Editing a nanobody against a fungal phosphotransferase domain protein

The starting design is a 125-residue nanobody that sits against an aminoglycoside phosphotransferase domain-containing protein from Aspergillaceae. All structures here, and all verdicts on whether binding rises or falls, are computed rather than measured.

Target: MEPMISPVSDPHSRDLEGDFPLDGRNLDSVTDEALAGFLESAPVLHKLGATKVVRLSRHLVMKGGGSVLPCEAETLNFVASKTGIRAPRVHRAFQVEDETQYFGTKGYIVMDFIAG

Starting nanobody: QVQLVESGGGLVQAGGSLRLSCAASGRTSSIKTMGWFRQAPGKEREFVAAINLISGDTYYADSVKGRFTISRDNAKNTVYLQMNSLKPEDTAVYYCAATARRDSPGSIKIVDLYWGQGTQVTVSS

Computed backbone of the complex, before any changes:
């Protein structure tokens, strides 16, 4: 019996050149609409309850979901600026109206991928 | 922009009731959803309740369902949180939150999220 084919490679196992949607692209050239779409199509790193983390490139991840709020982005940037602790920098954050979500919004945060 | 002002917090005995209010001002016609989050000392901010101002649909965290009721007065741009059967574990700072649609040129509906300053609720045993 053929094993069930996984639709998503394991992005933790290696840094795969050419496998990420933003390889060869500057984040500044990518619209919020395109980023929102990548939550559904980019390689999944984690699912955390109602939250997904996807790899956008070798250097970037995006966290998205109905529980993702702008205060999380502000906290990450504060930690990076004040403590000397290595923390992912936030490059982009936005919210989209989504009436299927309990608070009517789905949040997106683009930040550094920090390899272990 | 949108400003949110909470009121109605205070000290109450377990089993008691309290009503929080959140008044919105500024570009209030852009607001789609309003609600309440809370944050107890040493814990992450957590969702409590929300109301969609267009549809009237309401949502509640499991921990408060059946005890708390969110309601609205659209003429006053105000939402209320009626908190009944209060327990010591309901002790927290309660934050009003609102989502407001940004005028954006794309097809995607970008929203901004606004917060009030918070109001303390303390439930004593």

Numbering runs sequentially along each chain, without an antibody scheme. The nanobody's T33, F37, A50, A97, T99 and L113 surround F103 in a target loop, while its F47 and Y59 lie against the target's Y102. In CDR3, K109 and V111 make backbone hydrogen bonds to target strand residues E97 and Q95, and R101 forms a salt bridge with that same E97. The binder's S107, I108 and I110 meet the target's helical D32 and E33, and its L113 and W115 rest on target L69. Each design is built on, and compared with, the best so far, called the incumbent.

What is I108K likely to do to binding? Likely diminish it. In CDR3, isoleucine lies against the target's E33 and V96, whereas lysine only grazes target E97. Binder I110 picks up contact with target E33, but K109 loses its packing on target E97. Even among acidic residues, a positive charge seems a poor trade for a branched hydrophobic side chain. The starting design stays.

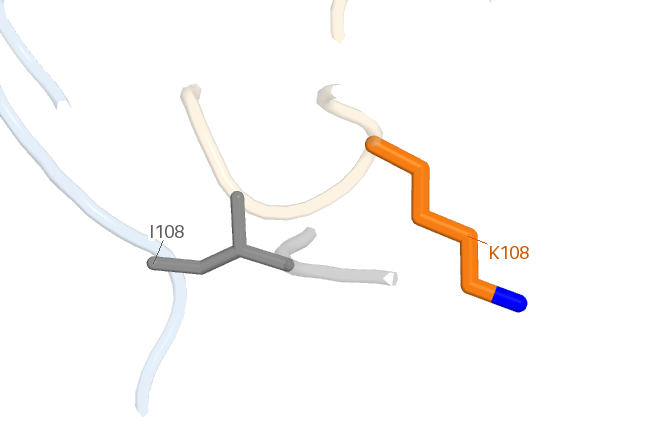
I108K, with the old binder laid onto the new pose, the old side chain gray and the new orange; target residues, blue in close-ups, are too distant to be drawn here. Throughout, dashed lines are the polar contacts of just the one model drawn; the text follows the consensus of the predictions, so the two can differ.

Is the T33Y/A98P/L113F variant predicted to hold the target as well as before? No, far less well. It has no reliable modelled pose. Previously, T33 in CDR1 and L113 in CDR3 both lay against target F103, and A98 brushed it. Two new rings may crowd that space, or proline may distort CDR3, but the effects cannot be separated.

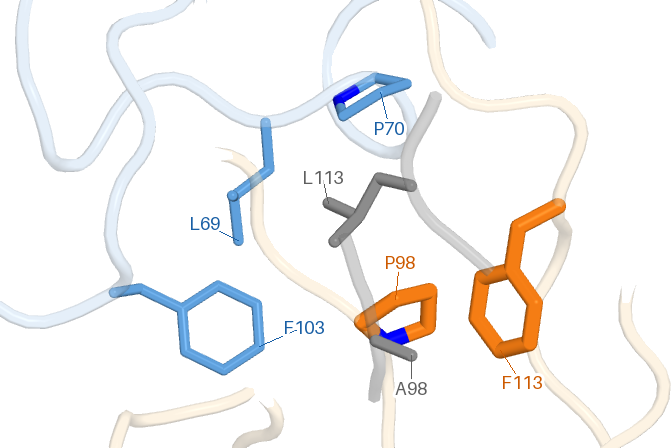
L113F and A98P, with the variant laid onto the earlier design's pose, beside target L69, P70 and F103.

Does T99V undermine what the incumbent does well? No, it is predicted to build on it. This CDR3 position contacts target F103 and T105 both before and after, and binder L113 adds contact with target Q95. Valine keeps threonine's shape but swaps a hydroxyl for a methyl, which probably suits the aromatic neighbour. T99V is carried forward.

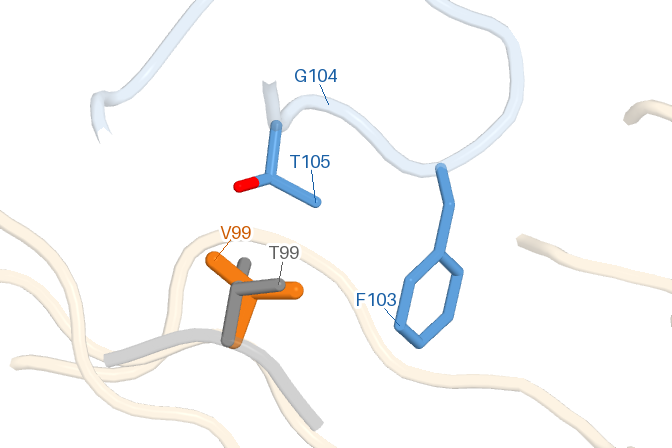
T99V with target F103, G104 and T105.

What should S107D do to binding? Likely diminish it greatly. The CDR3 serine hydrogen-bonds to target E33, while aspartate puts a negative charge beside that glutamate, so repulsion is the natural inference. Binder L113 also loses contact with target F103. A new salt bridge from binder K32 to target E99 does not rescue the design.

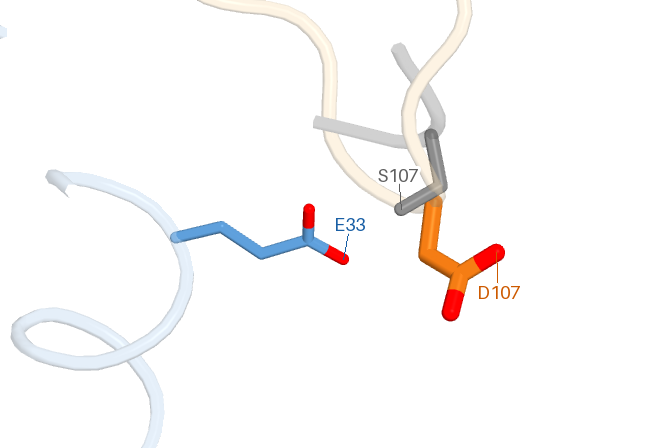
S107D with target E33.

Is the T33V variant expected to hold on as well as the incumbent? No, much less well. Threonine and valine both lie against target F103 from CDR1, so the contacts do not explain the drop. The very swap that helps at binder position 99 is disfavored here, beside the same target ring.

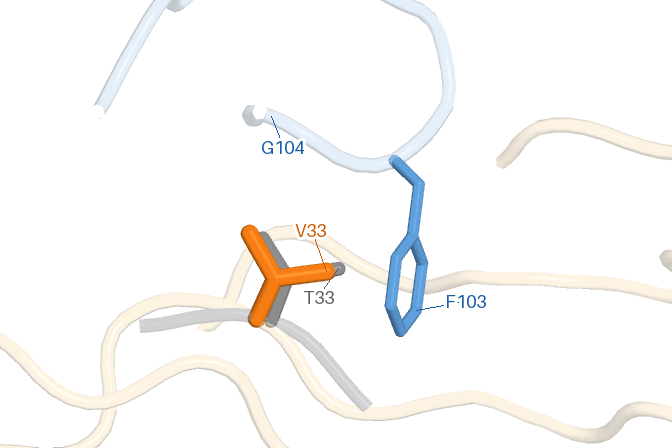
T33V with target F103 and G104.

Does I110Y erode the incumbent's predicted grip? No, it strengthens it. In the incumbent, this CDR3 isoleucine only skims target D32, F94, Q95 and V96. Tyrosine settles against D32 and F94 and hydrogen-bonds to D32, while binder L113 gains contact with target L69. A ring with a polar tip plausibly suits a patch that is part aromatic and part acidic. I110Y joins T99V in the incumbent.

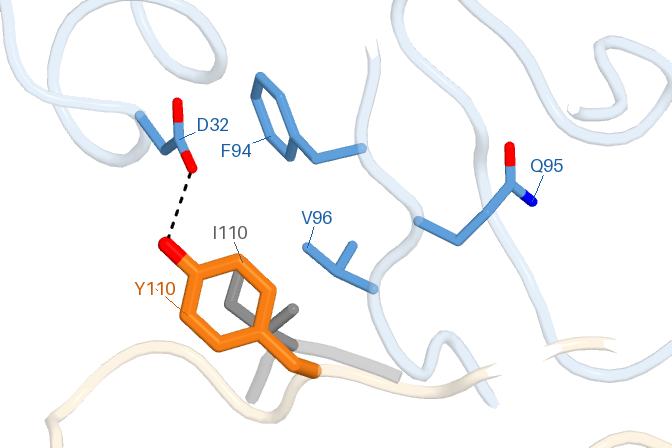
I110Y with target D32, F94, Q95 and V96.

What is M34L/V99E/S107K likely to do to binding? Likely weaken it sharply. Binder position 34, in CDR1, hardly reaches target F103 with either side chain. Glutamate at 99 keeps contact with F103 but trades target T105 for G104, and lysine at 107 rests on target E33 without serine's hydrogen bond. Binder E44 also comes near the like-charged target E72, and L113 leaves target L69. A charge against an aromatic face may be costly, though no edit is isolated.

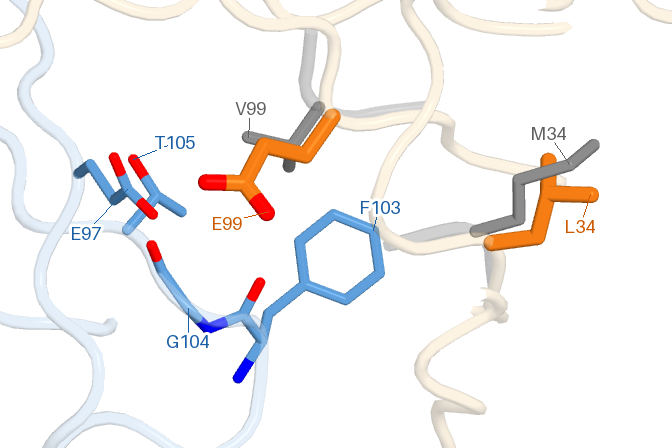
V99E and M34L with target E97, F103, G104 and T105.

Does the A50L/S107N/Y110R variant keep its hold in the prediction? No, it holds far less well, and its position on the target is uncertain. The edits replace a small CDR2 residue against target F103, the serine bonded to target E33 and the tyrosine on target D32 and F94. Leucine might overfill the space beside F103, but any of the changes could contribute.

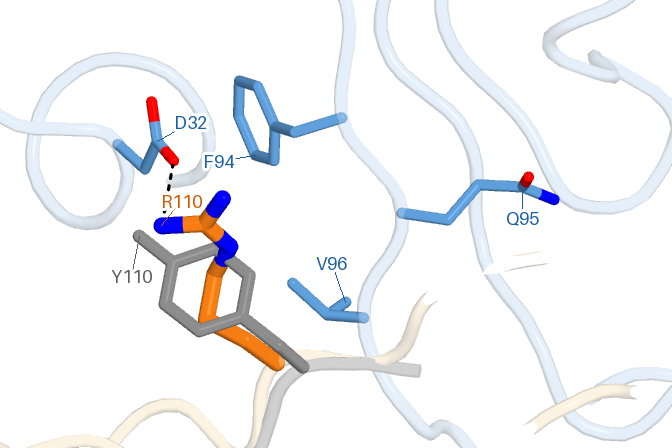
Y110R with target D32, F94, Q95 and V96.

Does T33R/R101F/Y110H undercut the incumbent? Yes, it is predicted to do so severely. Arginine at 33 gives up target F103 for contact with target G104 and a salt bridge to target E97. Phenylalanine at 101 lies on E97, which the incumbent's arginine only grazes, and histidine at 110 keeps tyrosine's contacts. Elsewhere, binder F47 and V111 gain contacts, but F37 and L113 lose target L69, and Y59 loses target Y102. The new interactions apparently do not repay the disturbed hydrophobic packing.

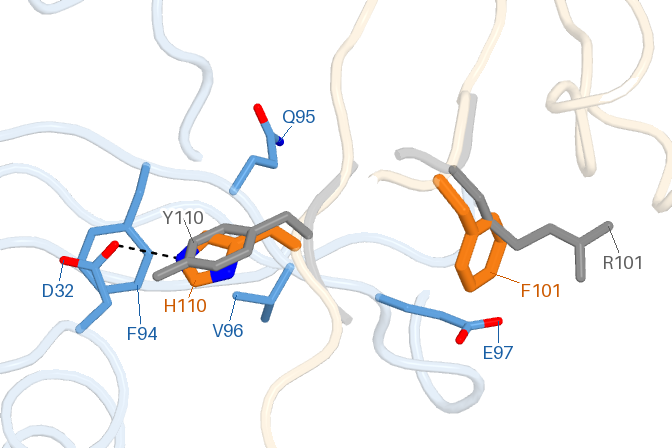
Y110H and R101F with target D32, F94, Q95, V96 and E97.

How is G35I/Y59H/R101Y likely to affect binding? Likely reduce it greatly, and no dependable pose emerges. In the incumbent, G35 in CDR1 sits at the edge of target F103, Y59 in CDR2 lies against target Y102, and R101 brushes target E97. Isoleucine may need room that only glycine leaves, and histidine offers a smaller, more polar ring, but neither idea is tested alone.

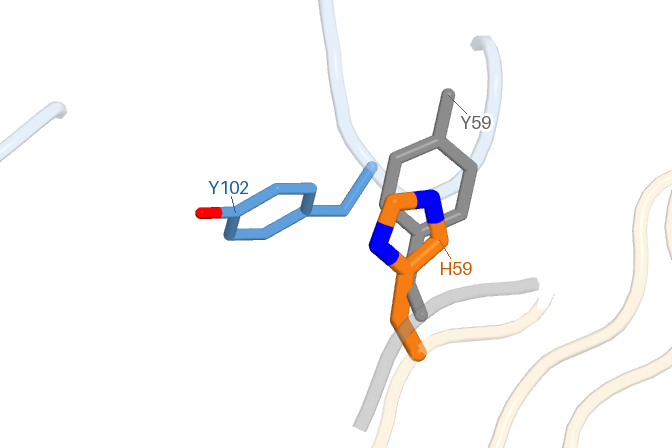
Y59H with target Y102.

Is the V99A/Y110K/L113I variant modelled to hold on as firmly as before? No, less firmly. Alanine at 99 keeps target F103 but loses T105, which binder V111 now contacts. Lysine at 110 forms a salt bridge with target D32 but gives up F94. Position 113 keeps target F103 while shifting from L69 to P70 and Q95, and binder K109 regains packing on target E97. The lost coverage at 99 and 110 could account for the decline, although the edits are confounded.

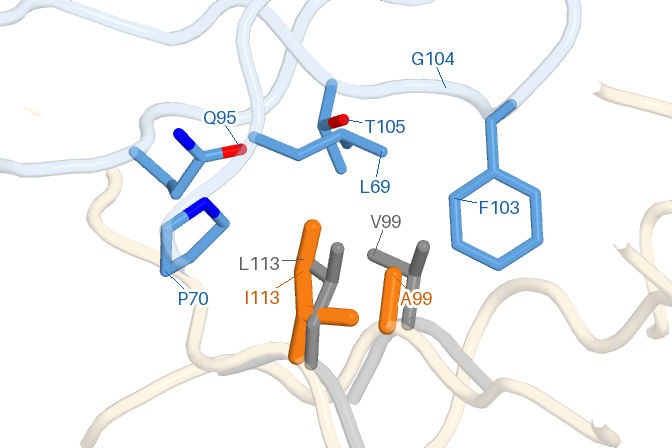
L113I and V99A with target L69, P70, Q95, F103, G104 and T105.

Does L113N undermine the incumbent's predicted binding? Yes, and by a wide margin. Leucine lies against target L69 and F103, while asparagine only skims target L69, P70 and Q95. Framework W115 also loses target L69, though binder K109 gains packing on target E97. A polar amide seems ill suited to this hydrophobic patch.

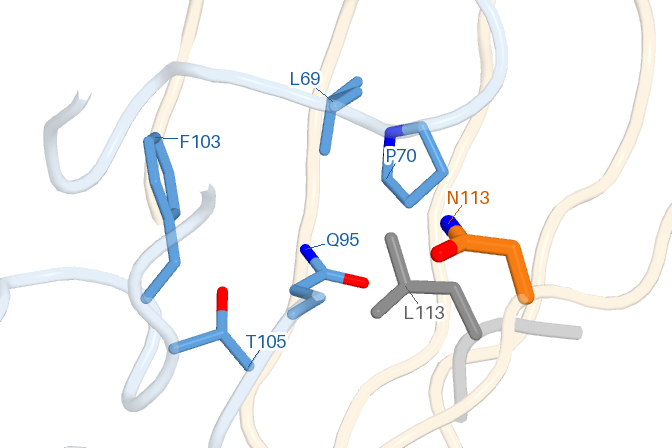
L113N with target L69, P70, Q95, F103 and T105.

What is K32S/V99A/Y110R likely to do to binding? Likely lower it substantially. In the incumbent, K32 in CDR1 forms salt bridges with target E97 and E99, whereas serine makes no lasting contact. Alanine at 99 again cedes target T105 to binder V111, and binder L113 loses target L69. Arginine at 110 pairs with target D32 and still touches F94. The missing lysine bridges may matter, but they are not the only loss.

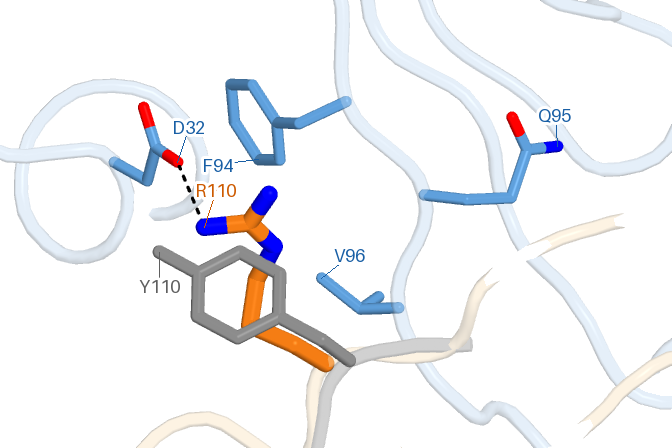
Y110R with target D32, F94, Q95 and V96.

Is the G106S/S107P/L113I variant expected to hold the target as well as before? Yes, and even better. Position 106 has no stable target contact either way, and proline at 107 drops the hydrogen bond to target E33, so that bond appears dispensable. Isoleucine at 113 keeps target F103 and exchanges L69 for P70 and Q95. Better packing or a stiffer CDR3 could be responsible, but L113I also appears in a weaker design above, and no single edit can take the credit. All three edits enter the incumbent.

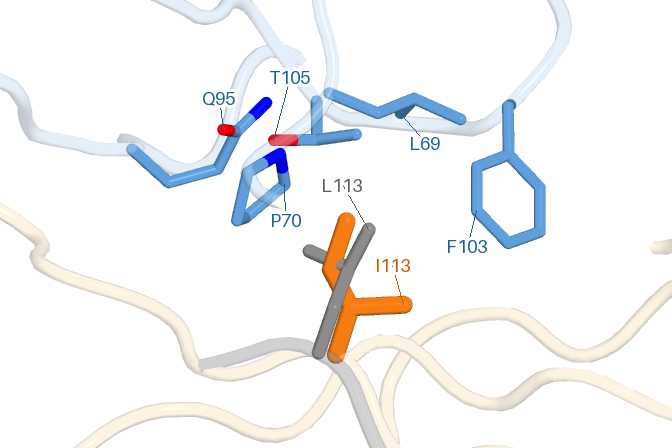
L113I with target L69, P70, Q95, F103 and T105.

Does I54E/S55D/V99A detract from what the incumbent does well? Yes, predicted binding falls. CDR2 positions 54 and 55 make no stable target contact before or after. Alanine at 99 loses target T105, and binder I113 loses target F103, although binder K32 and V111 gain contact with target E97 and T105, respectively. Thinner packing around F103 is a plausible cause, but added negative charge facing an acidic surface could also contribute. The incumbent stays.

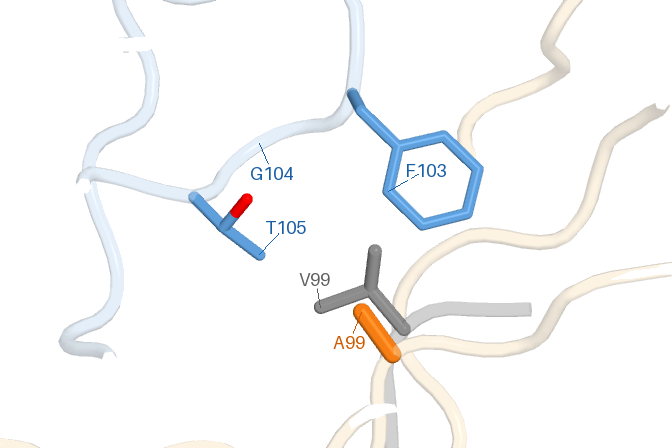
V99A with target F103, G104 and T105.

The best design overall carries T99V/G106S/S107P/I110Y/L113I. Its predicted binding is far better than the start's, and its interface is modelled with confidence.

Final nanobody: QVQLVESGGGLVQAGGSLRLSCAASGRTSSIKTMGWFRQAPGKEREFVAAINLISGDTYYADSVKGRFTISRDNAKNTVYLQMNSLKPEDTAVYYCAAVARRDSPSPIKYVDIYWGQGTQVTVSS

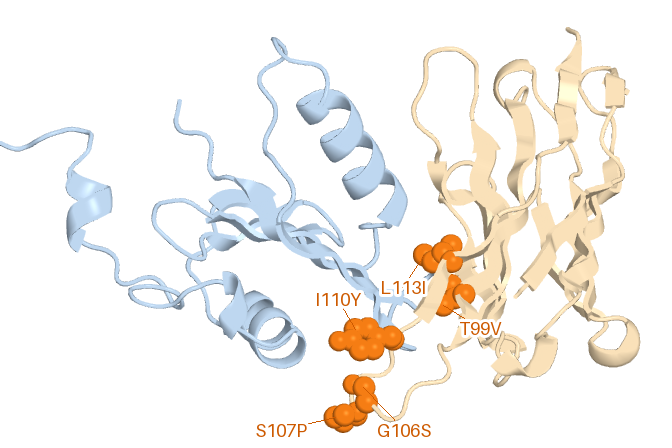
The whole final complex, with the target pale blue, the binder pale orange and side chains that differ from the start as orange spheres.

The predictions favor a close, largely hydrophobic enclosure for target F103, made from binder T33, F37, A50, A97, V99 and I113. Valine is preferred to threonine at 99, the reverse holds at 33, and 113 suits leucine or isoleucine. Aromatic binder residues cover the neighbouring surface, with F47 and Y59 on target Y102 and F37 and W115 on target L69. CDR3 keeps its backbone bonds from K109 and V111 to the target strand, with R101 near target E97, isoleucine at 108, and tyrosine at 110 spanning target D32 and F94.

The predictions argue against aspartate at binder position 107, lysine at 108 and asparagine at 113. Less certainly, since these edits come only in combinations, they discourage bulkier residues at 33, 35 and 50, and alanine or glutamate at 99. On this target, a new salt bridge is no guarantee of better predicted binding.